# Designing a minibinder against a nucleotidyl transferase domain

Our target is a polymerase nucleotidyl transferase domain-containing protein from unclassified Elusimicrobiota, or possibly one domain of it.

Target sequence: MSKKINRKIKQYLKEINSLLPIKYAYVFGSYMNKHYDPLASDIDIAIFSNTINIKNRHDYTKMCIKSIFKYHLDIQPLLFNTRDLVATGNTFIEQEIKTRGHKIWG

Starting minibinder: RITLARLNLELWERRFGIDVVARPGRDGDEPVLSLIIHVKASDVDVLLRVRRGSWRWTIIEGSDDPETIRAVERVVRRVIRELERIEV

Co-folded model of the target and the binder:
């Protein structure tokens, strides 16, 4: 991941953190795993916060999407409660985020 | 070309028993529509990505048992059918 893109992602996360407290964040997805398509431009970011639950995930996701515009990156935010990072049984988090992703916050 | 202005997400939510957030994106020069779908009956979150002529989904939170997979497949087929109806 280039230094310039990494800096922009951290600036984005700093802005989000002022609105939604972030415990951890990971970059993941096709860019980061062995099946990466070199034509894929989306940057998948998993954001873990104690604030997120089933009732507010949609509203916070819309907020995270609205904030992307100024960074000129194709970020796809996915929001989780922090407890999901330590819970067992979530194959997506275990395989795509923890194993194949890269922690960029926390 | 997929645009958010042509999507009636509130109607889909009522008809299909889902909550959905849509985000347009790109894969190089190819437009990609990303949908985060909560399927209420199965309590599962799905990431659906739609490209010109193809689409792929994955469960991002919740059970992946066969009954849940069948429920997700039914919802995805309904969403894709709606997207195809409004495509130009």
């Amino acid at each position: 991941m280039s230094k310039k893109i990494n800096r922009k992602i951290k600036q984005y996360l700093k802005e989000i953190n002022s609105l939604l407290p972030i415990k951890y964040a990971y970059v993941f997805g096709s860019y980061m795993n062995k099946h990466y398509d070199p034509l894929a431009s989306d940057i998948d970011i998993a954001i873990f916060s104690n604030t997120i639950n089933i009732k507010n995930r949609h509203d916070y996701t819309k907020m995270c999407i609205k904030s992307i515009f100024k960074y000129h990156l194709d970020i796809q935010p996915l929001l989780f409660n922090t407890r999901d990072l330590v819970a067992t049984g979530n194959t997506f988090i275990e395989q795509e985020i923890k194993t194949r992703g890269h922690k960029i916050w926390g | 070309r997929i645009t958010l202005a042509r999507l009636n997400l509130e109607l889909w939510e009522r008809r299909f028993g889902i909550d959905v957030v849509a985000r347009p994106g790109r894969d190089g020069d190819e437009p990609v529509l990303s949908l985060i779908i909560h399927v209420k009956a199965s309590d599962v979150d799905v990431l659906l990505r739609v490209r010109r002529g193809s689409w792929r989904w994955t469960i991002i939170e919740g059970s992946d048992d066969p009954e849940t997979i069948r429920a997700v497949e039914r919802v995805v087929r309904r969403v894709i059918r709606e997207l195809e109806r409004i495509e130009v």

Every structure and outcome here comes from a model's prediction, and none from an experiment.

## Strand 1 and the target's I65

We begin with R23I. The binder's R23, on strand 1, rests against the target's I65, I68 and Q76 and hydrogen bonds to the backbone of I75. In silico, this variant's affinity is on par with that of the incumbent, our best design so far, so the starting design stays. Isoleucine keeps I65 and Q76 but loses I68 and the hydrogen bond. Meanwhile, the binder's S34 gains a hydrogen bond to the target's Q76, and its D45 meets the target's I54. Those gains may offset the losses.

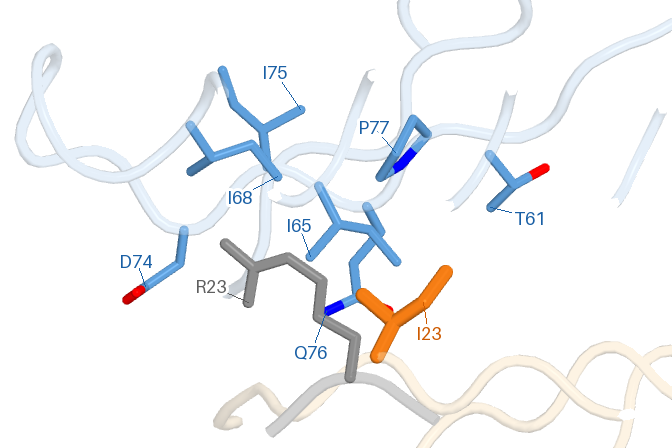
R23I near the target's I65, I68, I75 and Q76, with the old side chain in gray, the new one in orange and target residues in blue. Throughout, dashed lines are the polar contacts of just the one model drawn; a bond that most other predictions lack is treated as absent in the text.

## Strands 2 to 4 and the loop

Next is S34E+I60M. The binder's S34, on strand 2, grazes the target's D42 and Q76, while I60, on strand 4, sits against the target's F92. If we make these mutations, the binder is predicted to bind far worse. No reliable pose emerges, so we have no new contacts to read. Glutamate could be repelled by D42, and methionine could fit F92 less snugly, but we cannot separate the two.

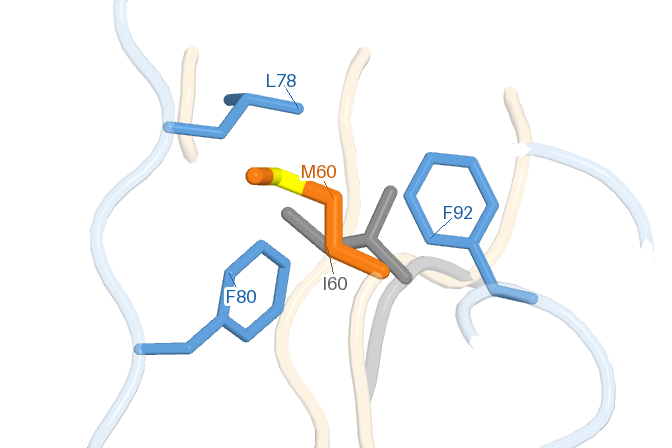
I60M laid onto the earlier design's pose, near the target's L78, F80 and F92.

Now take D43Y, on strand 3, where the binder's aspartate only brushes the target's I54. The predicted effect on target engagement is a large drop from the incumbent, and the binder's placement becomes uncertain. So light a contact does not explain that. Perhaps the ring is too bulky, or the aspartate supports the binder's own shape.

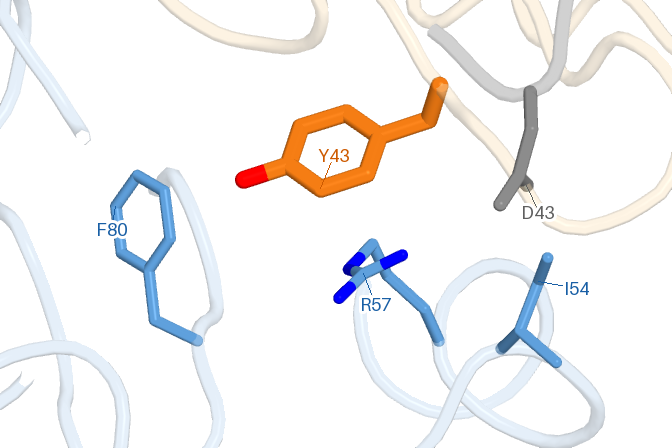
D43Y laid onto the earlier design's pose, near the target's I54, R57 and F80.

I36A shortens a strand 2 side chain that lies against the target's L78. In the model, this change seems to hurt badly, leaving no trustworthy complex. Here we have a single mutation, so we can reasonably infer that the isoleucine matters, probably because it covers a hydrophobic surface that alanine is too short to reach.

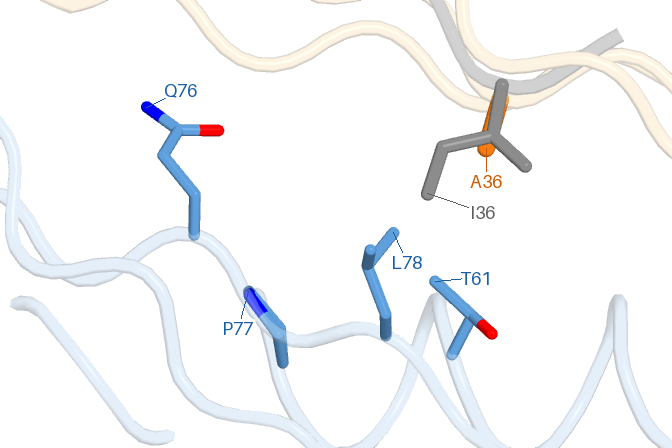
I36A and the target's T61, Q76, P77 and L78.

Let's move to the binder's loop with R26N+G28E. R26 hydrogen bonds through its backbone to the target's D42, and G28 lightly touches the target's A40 and S41. The computed affinity falls far below the incumbent's, with no clear binding arrangement. Removing a positive charge and adding a negative one may be unwelcome near the target's D42 and D74, although either mutation could also reshape the loop.

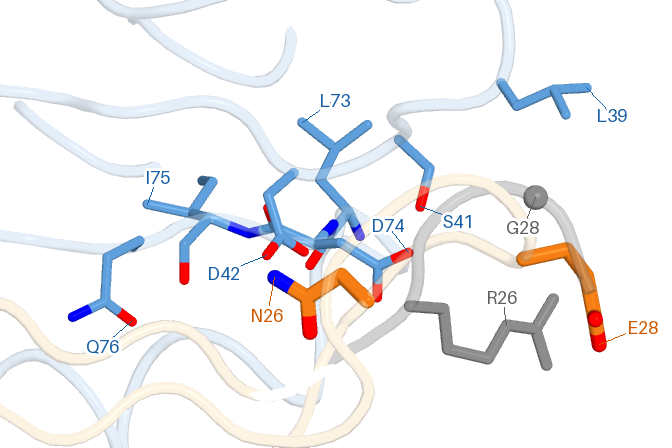
R26N+G28E laid onto the earlier design's pose, near the target's S41, D42 and D74.

G28S+I60R changes that same glycine, beside the target's A40 and S41, along with the isoleucine against the target's F92. With both mutations, we expect much weaker binding, and the model cannot settle on a pose. A charged arginine seems a poor partner for the hydrophobic patch around F92, but this pair alone cannot assign blame.

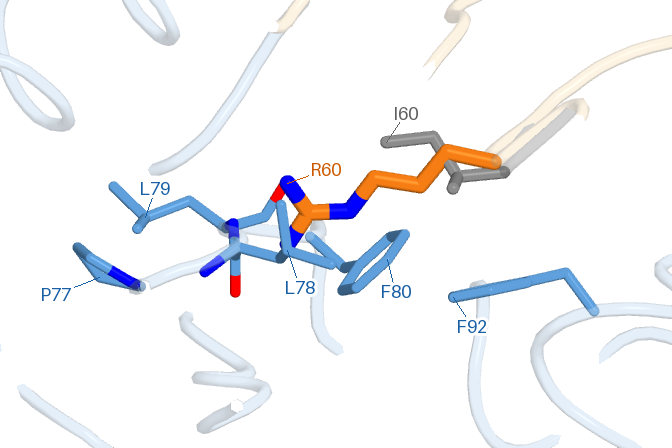
I60R laid onto the earlier design's pose, near the target's L78, F80 and F92.

In S34G+I59A, both original residues make only glancing contact: the binder's S34 with the target's D42 and Q76, and its I59 with the target's F92. Predicted engagement is sharply reduced, and the docking is again unreliable. Those contacts offer little explanation. Glycine and alanine both favor strands less than the residues they replace, so the binder's own structure may suffer.

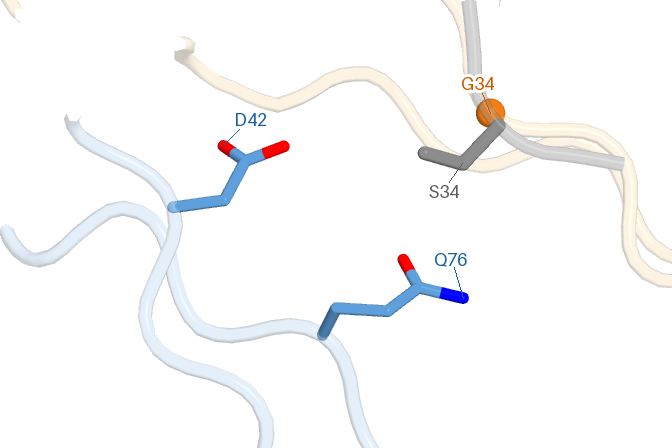
S34G laid onto the earlier design's pose, near the target's D42 and Q76.

## Around the target's Q76 and L78

What about L47A? This strand 3 leucine has no consistent contact with the target. The change seems to do essentially nothing to predicted binding, and we keep the starting design. The alanine just skims the target's L78. The binder's P24 gains a backbone hydrogen bond to the target's Q76, its D45 nestles against the target's I54 and R57, and its I60 loses contact with F92. These shifts may roughly cancel.

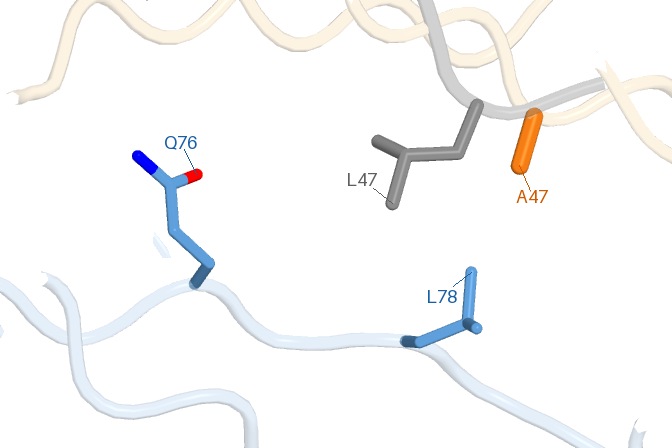
L47A and the target's Q76 and L78.

We return to strand 1 with R23F, replacing the arginine that touches the target's I65, I68 and Q76 and bonds to the I75 backbone. In silico, affinity declines relative to the incumbent, and no dependable pose is found. Isoleucine also gives up the charge and that hydrogen bond, yet is tolerated, so the likelier problem is the shape of a broad, rigid ring.

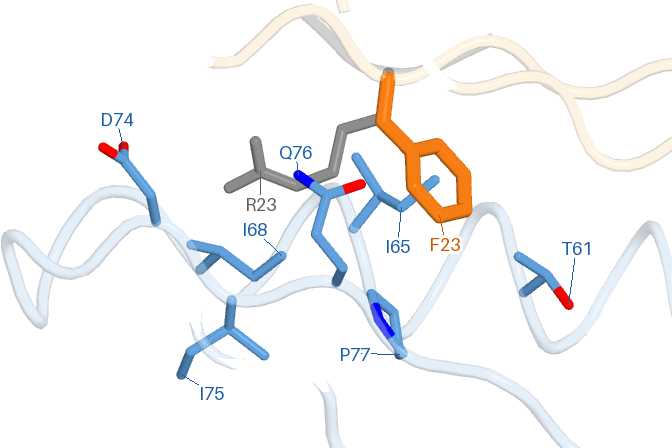
R23F and the target's I65, I68, I75 and Q76.

Next comes D27G+I60E. The binder's D27, in the loop, grazes the target's A40 and S41, and I60 is our contact with the target's F92. This variant is expected to bind far worse, and its position on the target is unresolved. Burying glutamate against an aromatic ring would be costly, and glycine may loosen the loop. All three replacements of I60 fare badly, but each comes with a second mutation.

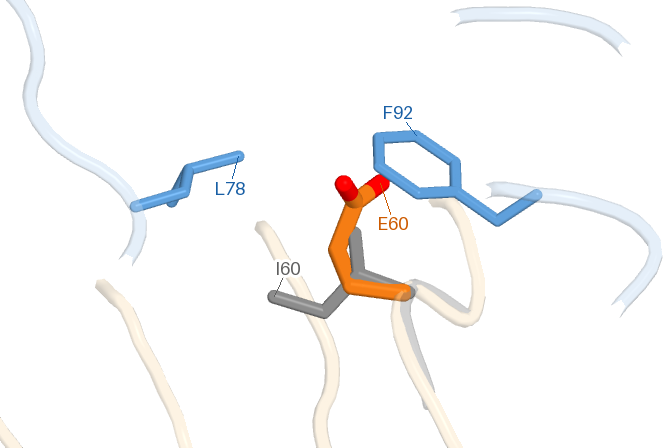
I60E laid onto the earlier design's pose, near the target's L78 and F92.

## The charged residues along the sheet

Consider E61Q, on strand 4. The binder's glutamate forms a salt bridge with the target's R57 and also sits close to the target's negatively charged D84. Predicted target engagement improves greatly, and this variant becomes the incumbent. Glutamine gives up the salt bridge and hydrogen bonds to D84. Elsewhere, the binder's R23 leaves the target's I68 and gains a salt bridge to D42 and a hydrogen bond to Q76. Notice that an amide has nearly the shape of a carboxylate, but is neutral and can donate hydrogen bonds. Turning repulsion into attraction at D84 is probably worth more than the lost salt bridge.

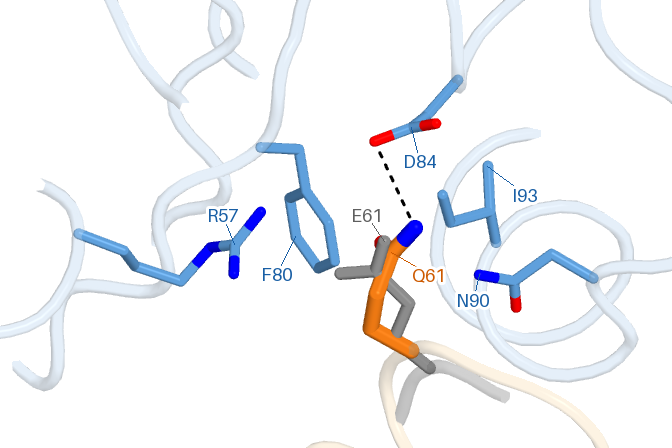
E61Q and the target's R57, F80 and D84.

With E61Q carried forward, we try I36K+R49K. The binder's I36 covers the target's L78, and R49, on strand 3, now forms salt bridges with the target's D42 and D44. In the model, this pair seems to hurt a great deal. K36 still touches L78, reaches T61 and bonds to the P77 backbone, while K49 keeps D44 but loses D42. The binder's V20 loses its backbone bond to the target's H58, and R23 regains I68 at the expense of its bonds to D42 and Q76. A charge beside L78 may be costly, or lysine may be unable to span the aspartates as arginine does.

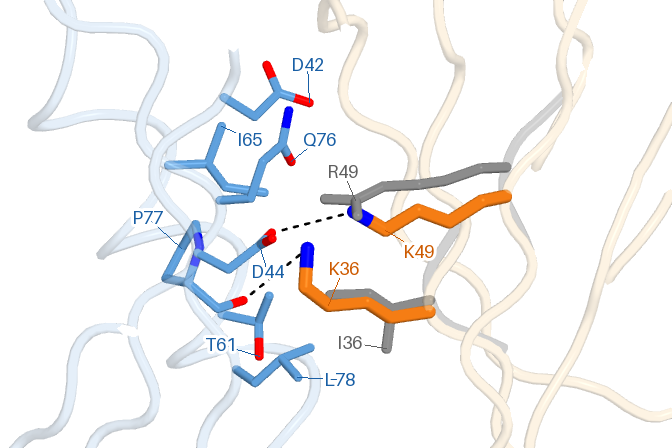
I36K+R49K and the target's D42, D44, T61, P77 and L78.

Then we have D43V+T58Y. The binder's D43 brushes the target's I54, and T58, on strand 4, leans on the target's F92. Computed affinity drops far below the incumbent's. Both new residues keep those contacts, yet the binder's R23 and R49 lose their salt bridges to the target's D42, and R23 loses its bond to Q76. The binder may be sitting differently. This is the second poor result without D43, though the tyrosine could equally be responsible.

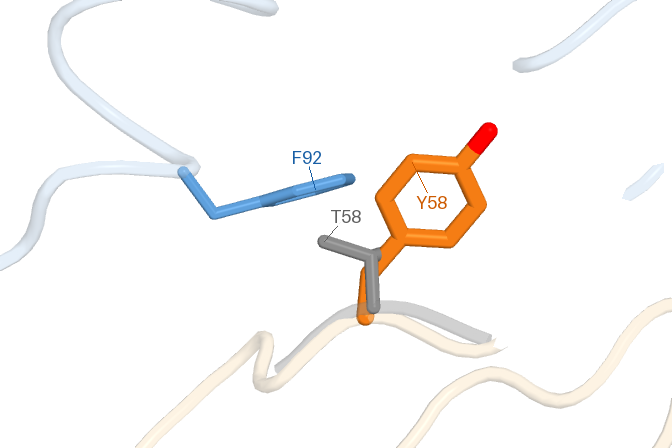
T58Y and the target's F92.

## Around the target's D42 and D74

Our next variant is R23K+S34A. The binder's R23 now pairs with the target's D42, and both touches and hydrogen bonds to I75 and Q76, besides resting on I65. The binder's S34 grazes D42 and Q76. With these mutations, predicted binding is about equally good, so the incumbent stands. Lysine keeps the packing against I65, I75 and Q76, drops the hydrogen bonds and pairs with the target's D74 instead, while alanine only skims Q76. The backbone of the binder's R26 also switches from D42 to D74. One acidic partner apparently can stand in for the other.

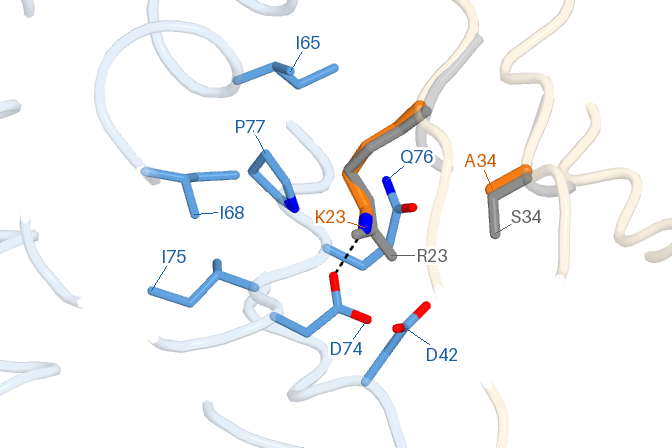
R23K+S34A and the target's D42, I65, D74, I75 and Q76.

I37L changes a strand 2 residue that makes no lasting contact with the target. Modelled engagement is comparable to the incumbent's, and we leave the mutation behind. Leucine makes no lasting contact either, so this is probably just a conservative swap away from the interface.

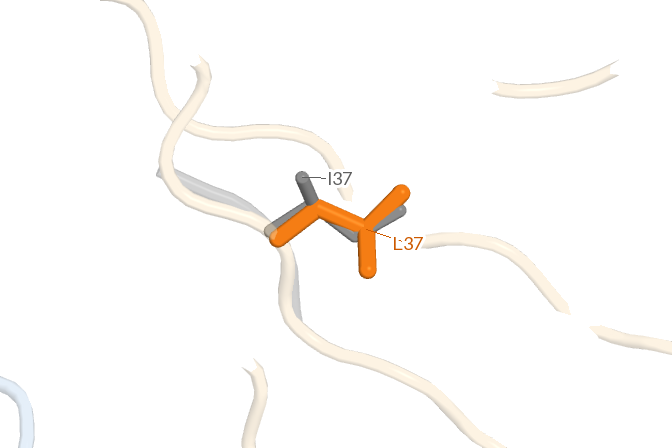
I37L, with no target residue close enough to be drawn.

Now consider G28S+D29S, in the binder's loop. In the incumbent, G28 shares a backbone hydrogen bond with the target's A40, and D29 has no stable partner on the target. This change seems to help predicted binding, and the variant becomes the incumbent. S28 merely brushes the target's L39, but S29 hydrogen bonds to D74. The binder's R23 adds a salt bridge to D74, and its R26 trades backbone bonds to D42 for contact with the target's H72 and a bond to that backbone. The binder's D19 loses its packing against the target's H58.

Removing a negative charge plausibly lets the loop settle beside D74, although neither serine is tested alone. G28S is evidently acceptable here, which casts more suspicion on I60R in the earlier pair.

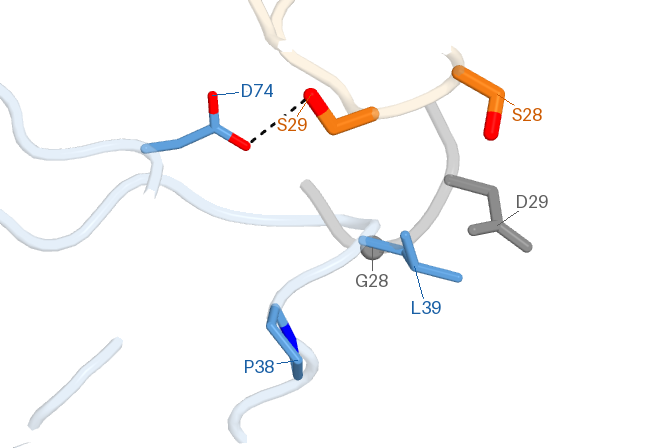
G28S+D29S near the target's P38, L39 and D74, with the old binder laid onto the new pose.

## The whole interface

The best design overall carries G28S+D29S+E61Q. It is predicted to bind far better than the starting design, and the model is confident in its interface.

Final minibinder: RITLARLNLELWERRFGIDVVARPGRDSSEPVLSLIIHVKASDVDVLLRVRRGSWRWTIIQGSDDPETIRAVERVVRRVIRELERIEV

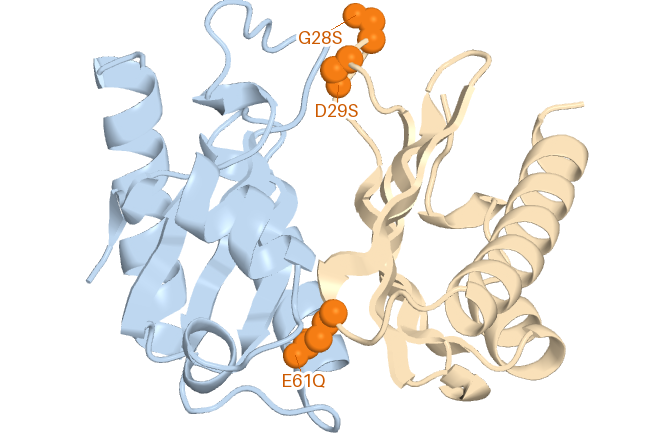
The whole final complex, with the target in pale blue, the binder in pale orange and side chains that differ from the start as orange spheres.

So what does this target want? The predictions favor hydrophobic cover for its L78 and F92, supplied by the binder's I36 and I60, with T58 alongside. The evidence is most direct for I36. Along strand 1, the binder's V20 backbone bonds to the target's H58, and V21 lies against H58, T61 and K62. Position 23 accepts arginine, isoleucine or, alongside S34A, lysine.

Around the target's acids, the predictions favor positive charges and neutral hydrogen bond donors. The binder's R23 and R49 share D42, R49 also reaches D44, and R23, R26 and S29 gather around D74. The binder's D45 answers the target's R57. The clearest lesson is glutamine at binder position 61, which in the final model hydrogen bonds to both R57 and D84 and rests against F80.

The predictions disfavor a negative charge beside the target's D84, alanine at binder position 36, phenylalanine at 23 and tyrosine at 43. More tentatively, because the evidence comes from paired mutations, they discourage charges against the target's hydrophobic patch, acidic residues near its D42 and D74, and trimming strand residues just because they make little contact.